The target is a gamma-glutamylcyclotransferase AIG2-like domain-containing protein from Cyanophyceae.

Target sequence: MAESKIKFPGEVRVFVYGTLKPGEANYQKYCAGKVKVAQRGFALGELFALPMGYPAMTLGEGQVQGHLLSFADLGILKELDDLEGYHPSRQTPENLYNRQYIEIFKIQGLCLSWAWAYFMTPEQVIQLGGVPQSDGWWSGCGIRANRCYEV

Starting minibinder sequence: QKPGVEYEEITPENAPFISAILSKFYDDAGDKLNKQDPGKKVRIEAEFDGVKYIVDVYFDENGEIILEIRELQ

A model of the two together, with the target as the first chain:
Amino acid sequence: MAESKIKFPGEVRVFVYGTLKPGEANYQKYCAGKVKVAQRGFALGELFALPMGYPAMTLGEGQVQGHLLSFADLGILKELDDLEGYHPSRQTPENLYNRQYIEIFKIQGLCLSWAWAYFMTPEQVIQLGGVPQSDGWWSGCGIRANRCYEV
Amino acid sequence: QKPGVEYEEITPENAPFISAILSKFYDDAGDKLNKQDPGKKVRIEAEFDGVKYIVDVYFDENGEIILEIRELQ
């Protein structure tokens, strides 16, 4: 149609599984003081550790553990896109990560929310030397997923 | 929210389009939107797949974000 109306919550939700998680290297610079709510959850995909010291998620049927972050300001997407090397007008291979809108689940598998998340292609992960993280958890500083985690 | 108005949601299918709109909005007018002024529209021009759009961005009285999107000829 030539005209449409879209409505969504007055907050931005982002699923983070890497350096933007609470306690990881980029949380203080990009997220601290801006996050209204942080909740544990998982996304469907496959998780890899990259030799450069950060992770990547590809599409897939595994469970990638992380946090759902809620932000009040739409401007957060621009800042995170810059960090992740993503622009919506570029072709997928021209971006480092590509932002997609995906379903986030509680540990029991119930839908928690829909959120933005950043993906790499499988080809890019292979090219960068990604190492599978079979438990779906990554930390750059030794934070363990299952310290208070119940399944 | 007005009776009889149908709103679409962000979906995986329209997310690239919505991403392009939000990116352009932030670049052009991101500091002009204020939750304390519900109904105050901020207008931008956006482009996706070679097609140009006029987009009005505002908060409704419930604090939700509305995009009113119209294709330019």
């Amino acid at each position: 149609m030539a005209e449409s109306k879209i409505k969504f919550p007055g907050e931005v939700r982002v699923f983070v599984y890497g350096t933007l998680k609470p306690g990881e290297a980029n949380y203080q610079k990009y997220c601290a003081g801006k996050v209204k709510v942080a909740q544990r959850g998982f996304a469907l995909g496959e998780l890899f550790a990259l030799p450069m010291g950060y992770p990547a998620m590809t599409l897939g049927e595994g469970q990638v553990q992380g946090h759902l972050l809620s932000f009040a300001d739409l401007g957060i997407l621009k800042e995170l896109d810059d960090l992740e090397g993503y622009h919506p007008s570029r072709q997928t291979p021209e971006n480092l990560y590509n932002r997609q809108y995906i379903e986030i689940f509680k540990i029991q598998g119930l839908c928690l929310s829909w959120a933005w998340a950043y993906f790499m292609t499988p080809e890019q992960v292979i090219q960068l030397g990604g190492v599978p993280q079979s438990d779906g958890w990554w930390s750059g500083c030794g934070i363990r997923a299952n310290r208070c985690y119940e399944v | 929210q007005k009776p009889g108005v149908e709103y679409e949601e962000i979906t995986p299918e329209n997310a690239p389009f919505i991403s392009a709109i939000l990116s352009k909005f932030y670049d052009d007018a991101g500091d002009k939107l204020n939750k304390q002024d519900p109904g105050k529209k901020v207008r931008i021009e956006a482009e996706f797949d070679g097609v140009k759009y006029i987009v009005d961005v505002y908060f409704d009285e419930n604090g939700e974000i509305i995009l009113e999107i119209r294709e330019l000829q």

All structures and outcomes here are computed predictions, not laboratory measurements.

The first variant changes binder Glu8 to Tyr and Asn14 to His, and is computed to be neutral. Glu8, in a loop, forms backbone hydrogen bonds with target Lys5 and Lys7, whereas the tyrosine gives these up and rests against target Ile6 as the binder shifts. In helix 1, His14 loses the asparagine's faint contact with that same Ile6. New packing may offset the lost bonds, and the starting design remains the current lead.

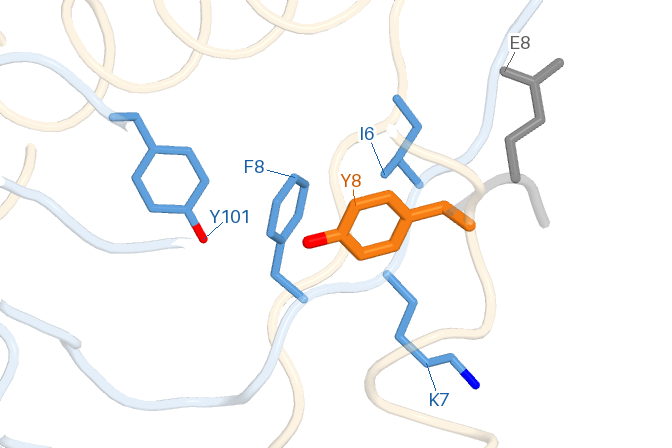
Glu8 to Tyr, with the old binder laid onto the new pose, the old side chain in gray, the new one in orange, and target Ile6, Lys7, Phe8 and Tyr101 in blue. In every panel, a dashed line is a polar contact in that particular model; only those that persist from model to model count as bonds in the text.

Changing Glu8 to Phe together with Ile69 to His is also computed to be neutral. Binder Phe8 keeps the backbone bond to target Lys5, loses the one to Lys7 and touches Ser4. On binder strand 3, His69 preserves the backbone bond to target Ser4 and the contact with Ile6, while adding packing against Ser4. Neither substitution is kept.

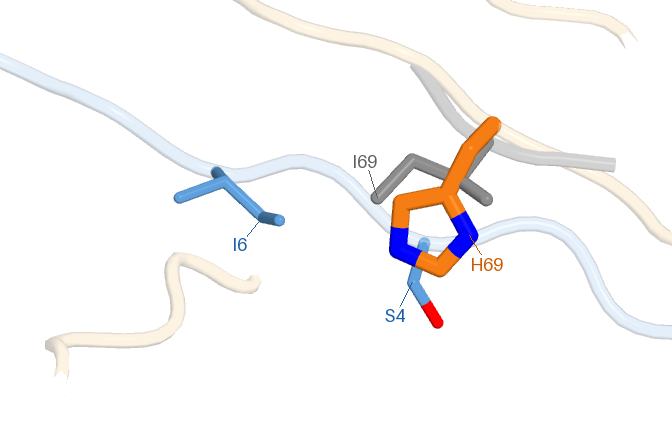
Ile69 to His beside target Ser4 and Ile6, with the old binder overlaid on the new pose.

Ser23 to Thr, in binder helix 1, is computed to be favorable. Both side chains lie against target Pro88, and elsewhere binder Phe59 gains a contact with target Gly10. Threonine keeps the hydroxyl and adds a methyl group, which may fit the proline ring more snugly, although the contacts do not settle the reason. This variant becomes the current lead.

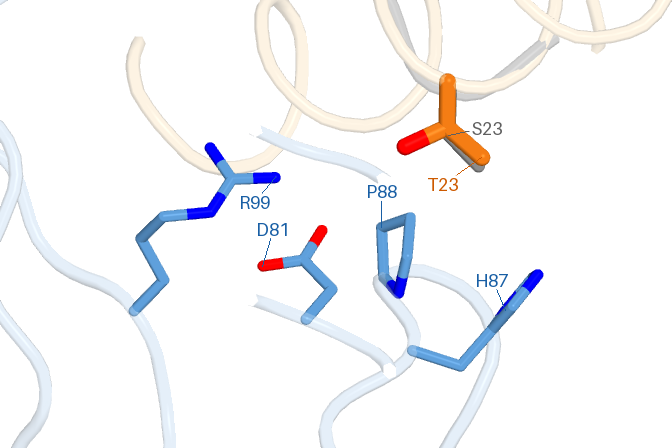
Ser23 to Thr among target Asp81, His87, Pro88 and Arg99.

On binder strand 3, Leu67 to Lys is computed to be strongly unfavorable and is discarded. Leucine forms a backbone hydrogen bond with target Ile6 and nestles against both Ile6 and Phe8. Lysine retains the bond and the Phe8 contact but no longer packs with Ile6, and binder Ile10 moves from target Phe8 and Trp116 to Trp114. A likely cost is placing a charged group, which prefers water, among nonpolar side chains.

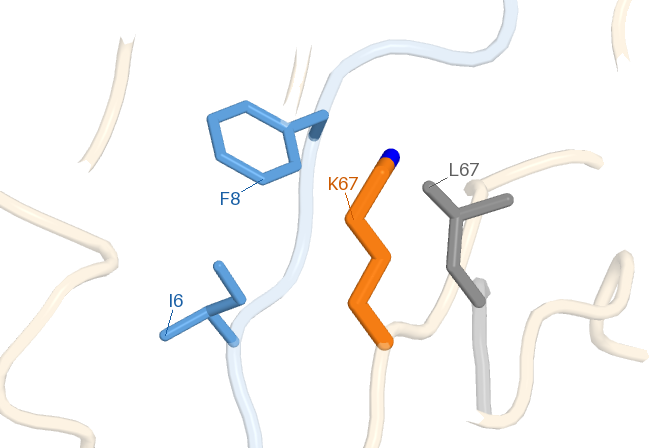
Leu67 to Lys beside target Ile6 and Phe8.

The next variant, Ile65 to Trp on the same strand, is computed to be strongly unfavorable. Isoleucine pairs its backbone with target Phe8 and fits among Phe8, Gly10 and Leu74. Tryptophan contacts target Asp73 and Leu74 and loses the pairing, while the backbone bond from binder Gly63 to target Gly10 also disappears. The large ring seems to pry this end of the strand away, suggesting that being hydrophobic is not enough. Ile65 stays.

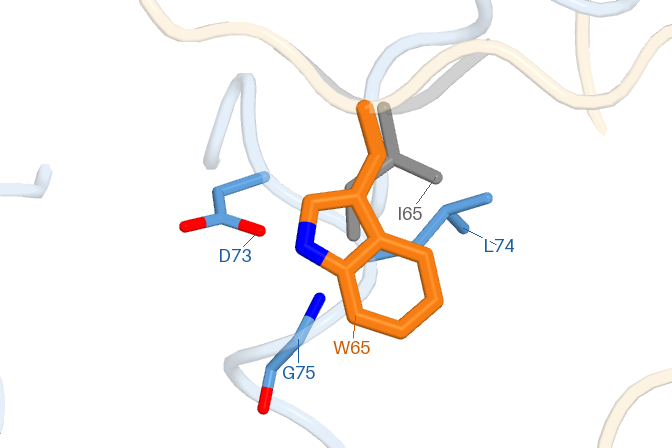
Ile65 to Trp near target Asp73, Leu74 and Gly75, with the old binder overlaid on the new pose.

Replacing binder Arg70 with Lys is computed to make no real difference. Either residue, further along strand 3, lies against target Met1 and Glu3, although the variant loses the contact between binder Phe59 and target Gly10. One long, positive side chain apparently serves as well as the other, and the current lead keeps Arg70.

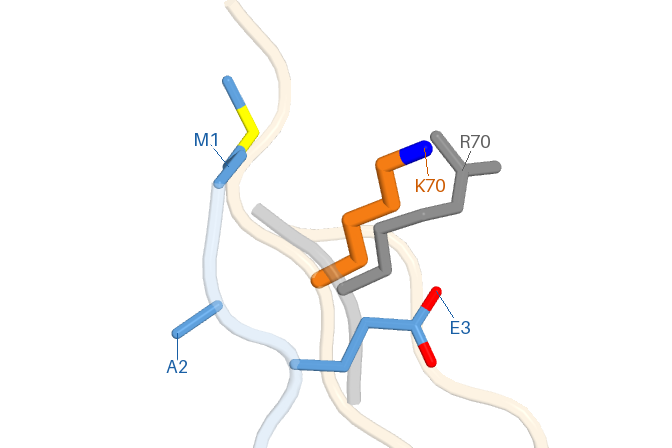
Arg70 to Lys alongside target Met1, Ala2 and Glu3.

Val5 to Ala combined with Leu67 to Lys is computed to be strongly unfavorable, and the pair is dropped. Shortening binder loop residue 5 removes only a glancing contact with target Lys5. Lys67 again keeps its backbone bond to target Ile6 but loses the packing against it. Since the lysine alone carries a large penalty, it probably accounts for this one.

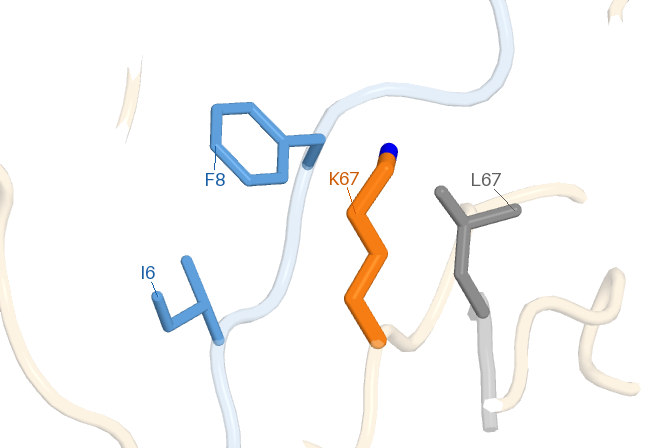
Leu67 to Lys in the variant that also carries Ala5, with target Ile6 and Phe8.

In binder helix 1, Asp27 to Glu is computed to be neutral. Aspartate only grazes target Lys78, while the longer glutamate reaches target His87 and forms a hydrogen bond. Binder Ser19 also gains contacts with target Tyr86 and Trp116. A new hydrogen bond may bring little when it merely replaces bonds to water, and the substitution is not carried forward.

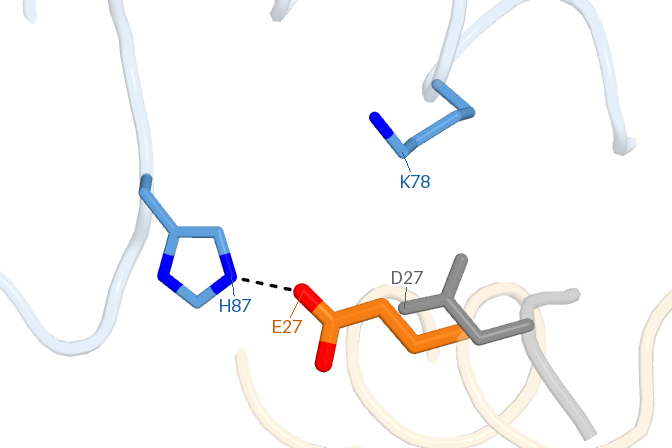
Asp27 to Glu with target Lys78 and His87.

A variant with Pro12 to Ser and Leu67 to Lys is computed to be strongly unfavorable. The binder's loop proline rests on target Trp114, but serine finds no lasting partner. Lys67 once more lacks the packing with target Ile6, and the binder shifts position. The known penalty of the lysine obscures any separate cost of losing the proline. The current lead is unchanged.

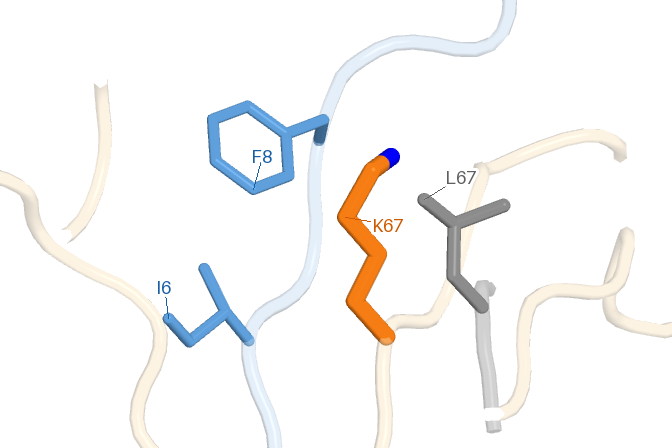
Leu67 to Lys in the variant that also carries Ser12, with target Ile6 and Phe8.

Glu6 to Asp, in the binder's opening loop, is computed to be neutral and is not kept. Both acids merely brush target Lys5. Shortening a peripheral side chain while preserving its charge would be expected to matter little.

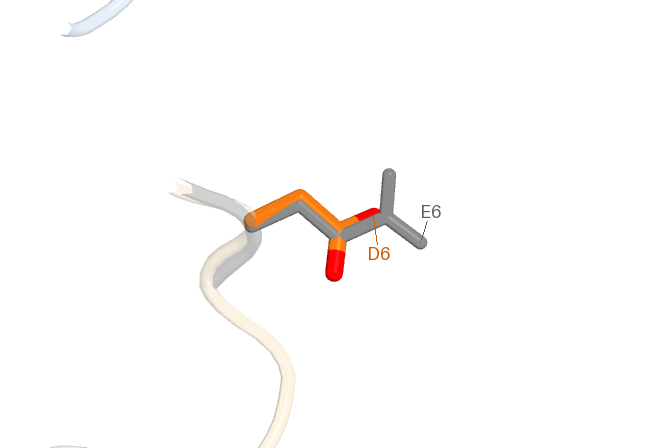
Glu6 to Asp, with no target residue near enough to be drawn.

Together, Val5 to Ala and Asp27 to Phe are computed to be favorable. Binder Ala5 gives up a marginal contact with target Lys5. On helix 1, Phe27 exchanges the aspartate's faint contact with target Lys78 for packing against His87 and Pro88, whose rings offer a good surface for an aromatic side chain. The binder's loop also rearranges, bringing Tyr7 onto target Ile6 and moving Ile10 from target Trp116 to Trp114. Ring packing is a plausible source of the gain, given that glutamate's hydrogen bond brings none, but no variant tests Phe27 alone. Both substitutions enter the current lead.

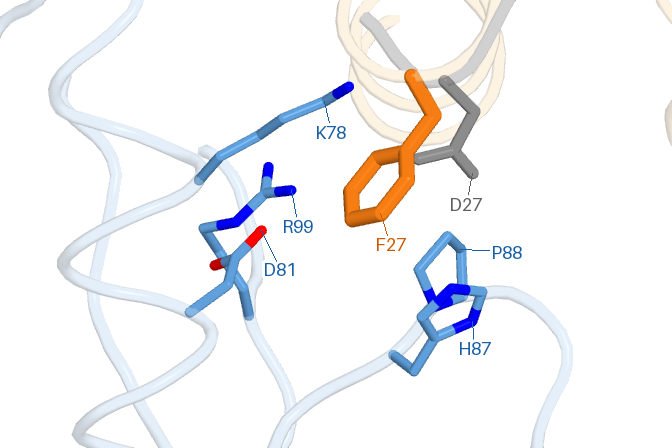
Asp27 to Phe among target Lys78, Asp81, His87, Pro88 and Arg99, with the old binder overlaid on the new pose.

Ala15 to Phe with Leu22 to Phe, both in binder helix 1, is computed to be unfavorable. The rings reach no new partners: position 15 still meets target Trp114, and position 22 still meets target Phe8 and Trp116. Binder Tyr26 gains hydrogen bonds to the target backbone, but binder Tyr7 and Pro12 lose their respective contacts with target Ile6 and Trp114. Extra bulk at already occupied sites may displace the loop, though either substitution could be responsible. Neither is retained.

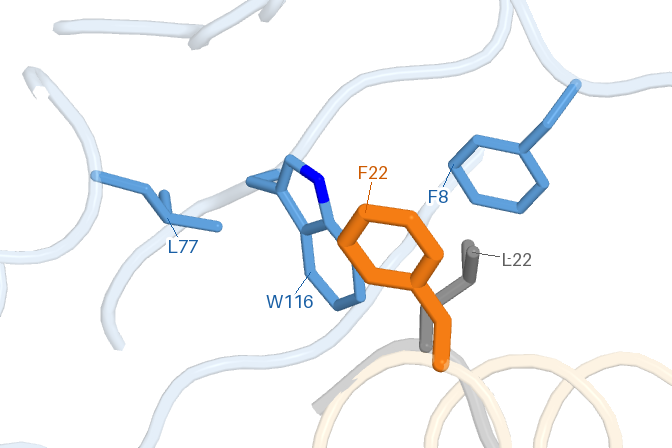
Leu22 to Phe beside target Phe8, Leu77 and Trp116.

The substitution Glu64 to Met, on binder strand 3, is computed to be neutral. Glutamate lies along target Lys7, and methionine extends that contact to Phe8 and Pro9. The broader packing may only compensate for removing a negative charge near the lysine. The current lead keeps Glu64.

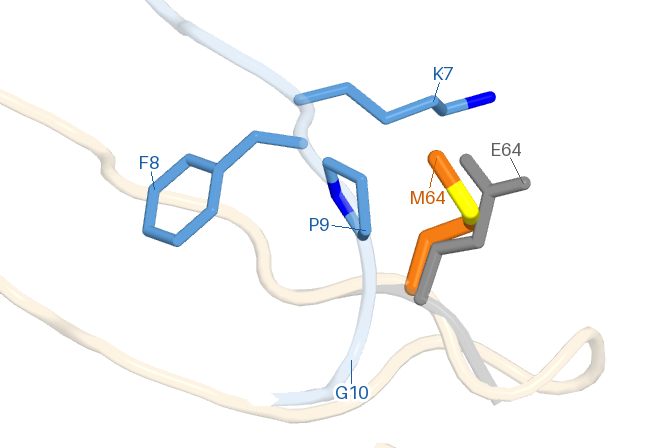
Glu64 to Met with target Lys7, Phe8, Pro9 and Gly10.

Pairing Glu6 to Gln with Asp60 to Glu is computed to have no clear effect. In the binder's loop, Gln6 skims target Lys5 just as glutamate does, and on strand 2, Glu60 loses the aspartate's slight contact with target Lys7. Both positions lie at the fringe of the interface, which probably explains the indifference. The variant is set aside.

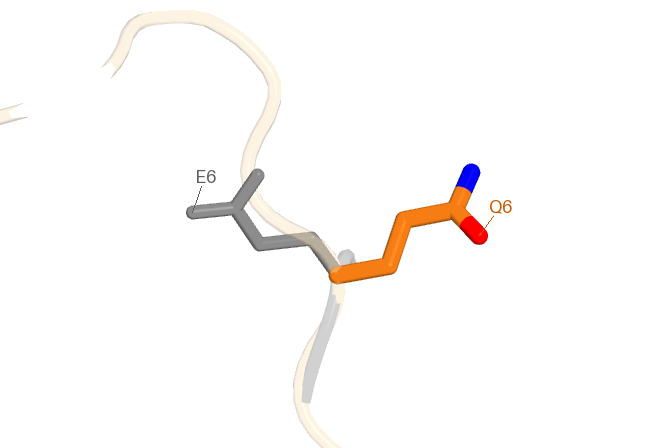
Glu6 to Gln, with no target residue close enough to appear.

Ser19 to Gly along with Ile69 to Tyr is computed to be favorable. In binder helix 1, Ser19 hydrogen bonds to the backbone of target Tyr101 and leans on Trp116, whereas glycine hardly reaches either. On strand 3, Ile69 of the current lead offers only a backbone bond to target Ser4; tyrosine keeps it and adds packing against Ser4 and Ile6. Binder Ile10 and Ile65 also gain contacts with target Ile6 and Phe8, respectively. The ring may cover the target strand better, or glycine may let the helix settle differently, and the two effects cannot be separated. This variant becomes the current lead.

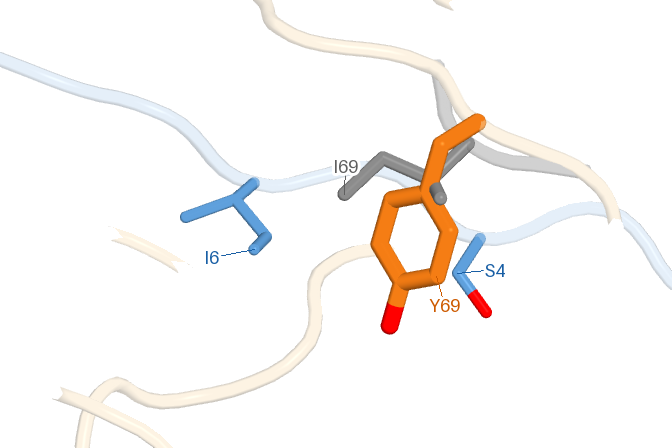
Ile69 to Tyr beside target Ser4 and Ile6.

Changing Tyr58 to Leu and Tyr69 to Arg is computed to be strongly unfavorable. On binder strand 2, Leu58 loses a light touch on target Lys5. Arg69 keeps the backbone bond to target Ser4 and adds another hydrogen bond to it, but forfeits the tyrosine's packing with Ser4 and Ile6. A new salt bridge from binder Asp60 to target Lys7 does not rescue the variant. As at position 67, trading packing near target Ile6 for a charge may be costly, although Leu58 could also contribute. Both substitutions are discarded.

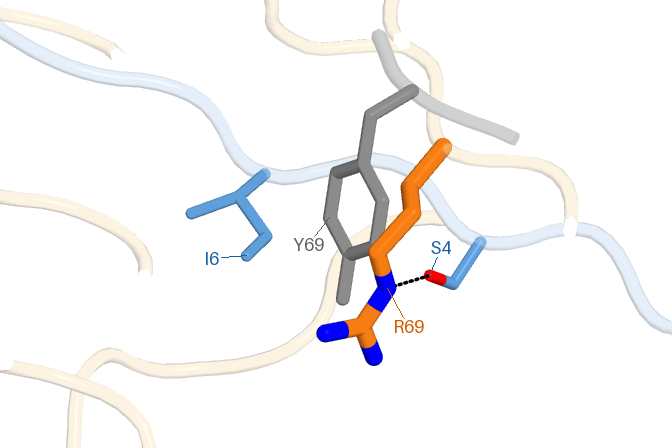
Tyr69 to Arg beside target Ser4 and Ile6.

The best design overall carries Val5 to Ala, Ser19 to Gly, Ser23 to Thr, Asp27 to Phe and Ile69 to Tyr. Relative to the start, this combination is computed to be strongly favorable, and its interface is predicted with confidence.

Final sequence: QKPGAEYEEITPENAPFIGAILTKFYFDAGDKLNKQDPGKKVRIEAEFDGVKYIVDVYFDENGEIILEYRELQ

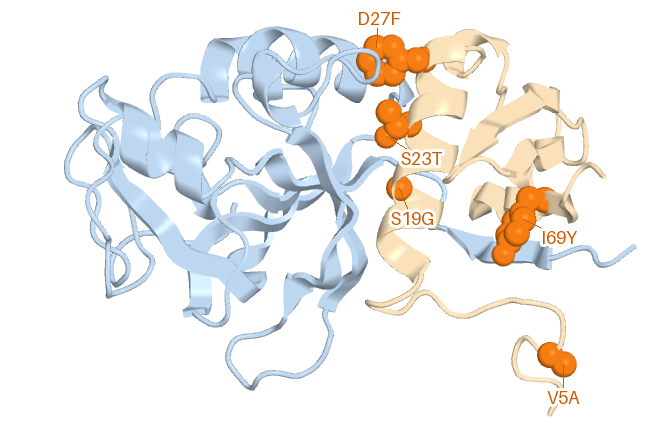
The whole final complex, with the target in pale blue, the binder in pale orange and the side chains that differ from the start as orange spheres.

Against this target, the predictions favor a binder that pairs a strand with the target's N-terminal strand and covers the nonpolar side chains along it. Binder positions 65, 67 and 69 form backbone hydrogen bonds with target Phe8, Ile6 and Ser4, respectively, while binder Glu8 bonds to the backbone of target Lys5. Medium-sized aliphatic residues suit positions 65 and 67. Position 69 appears to suit an uncharged side chain that can pack, with tyrosine favored when accompanied by Gly19.

The binder's loop and helix 1 supply much of the remaining interface. Its Ile10, Pro12, Ala15, Ile18, Leu22 and Tyr26 cover a hydrophobic surface formed by target Ile6, Phe8, Leu74, Leu77, Trp114 and Trp116. Near target His87 and Pro88, the predictions favor threonine at binder position 23, which in the final model also hydrogen bonds to target Arg99, and phenylalanine at 27, introduced together with Ala5.

The predictions disfavor lysine at binder position 67, tryptophan at 65, phenylalanines at both 15 and 22, and arginine at 69 combined with leucine at 58. Conservative substitutions at the fringe positions 6, 60 and 70 change little. Predicted binding seems to benefit most from well-fitted packing that leaves the strand pairing intact.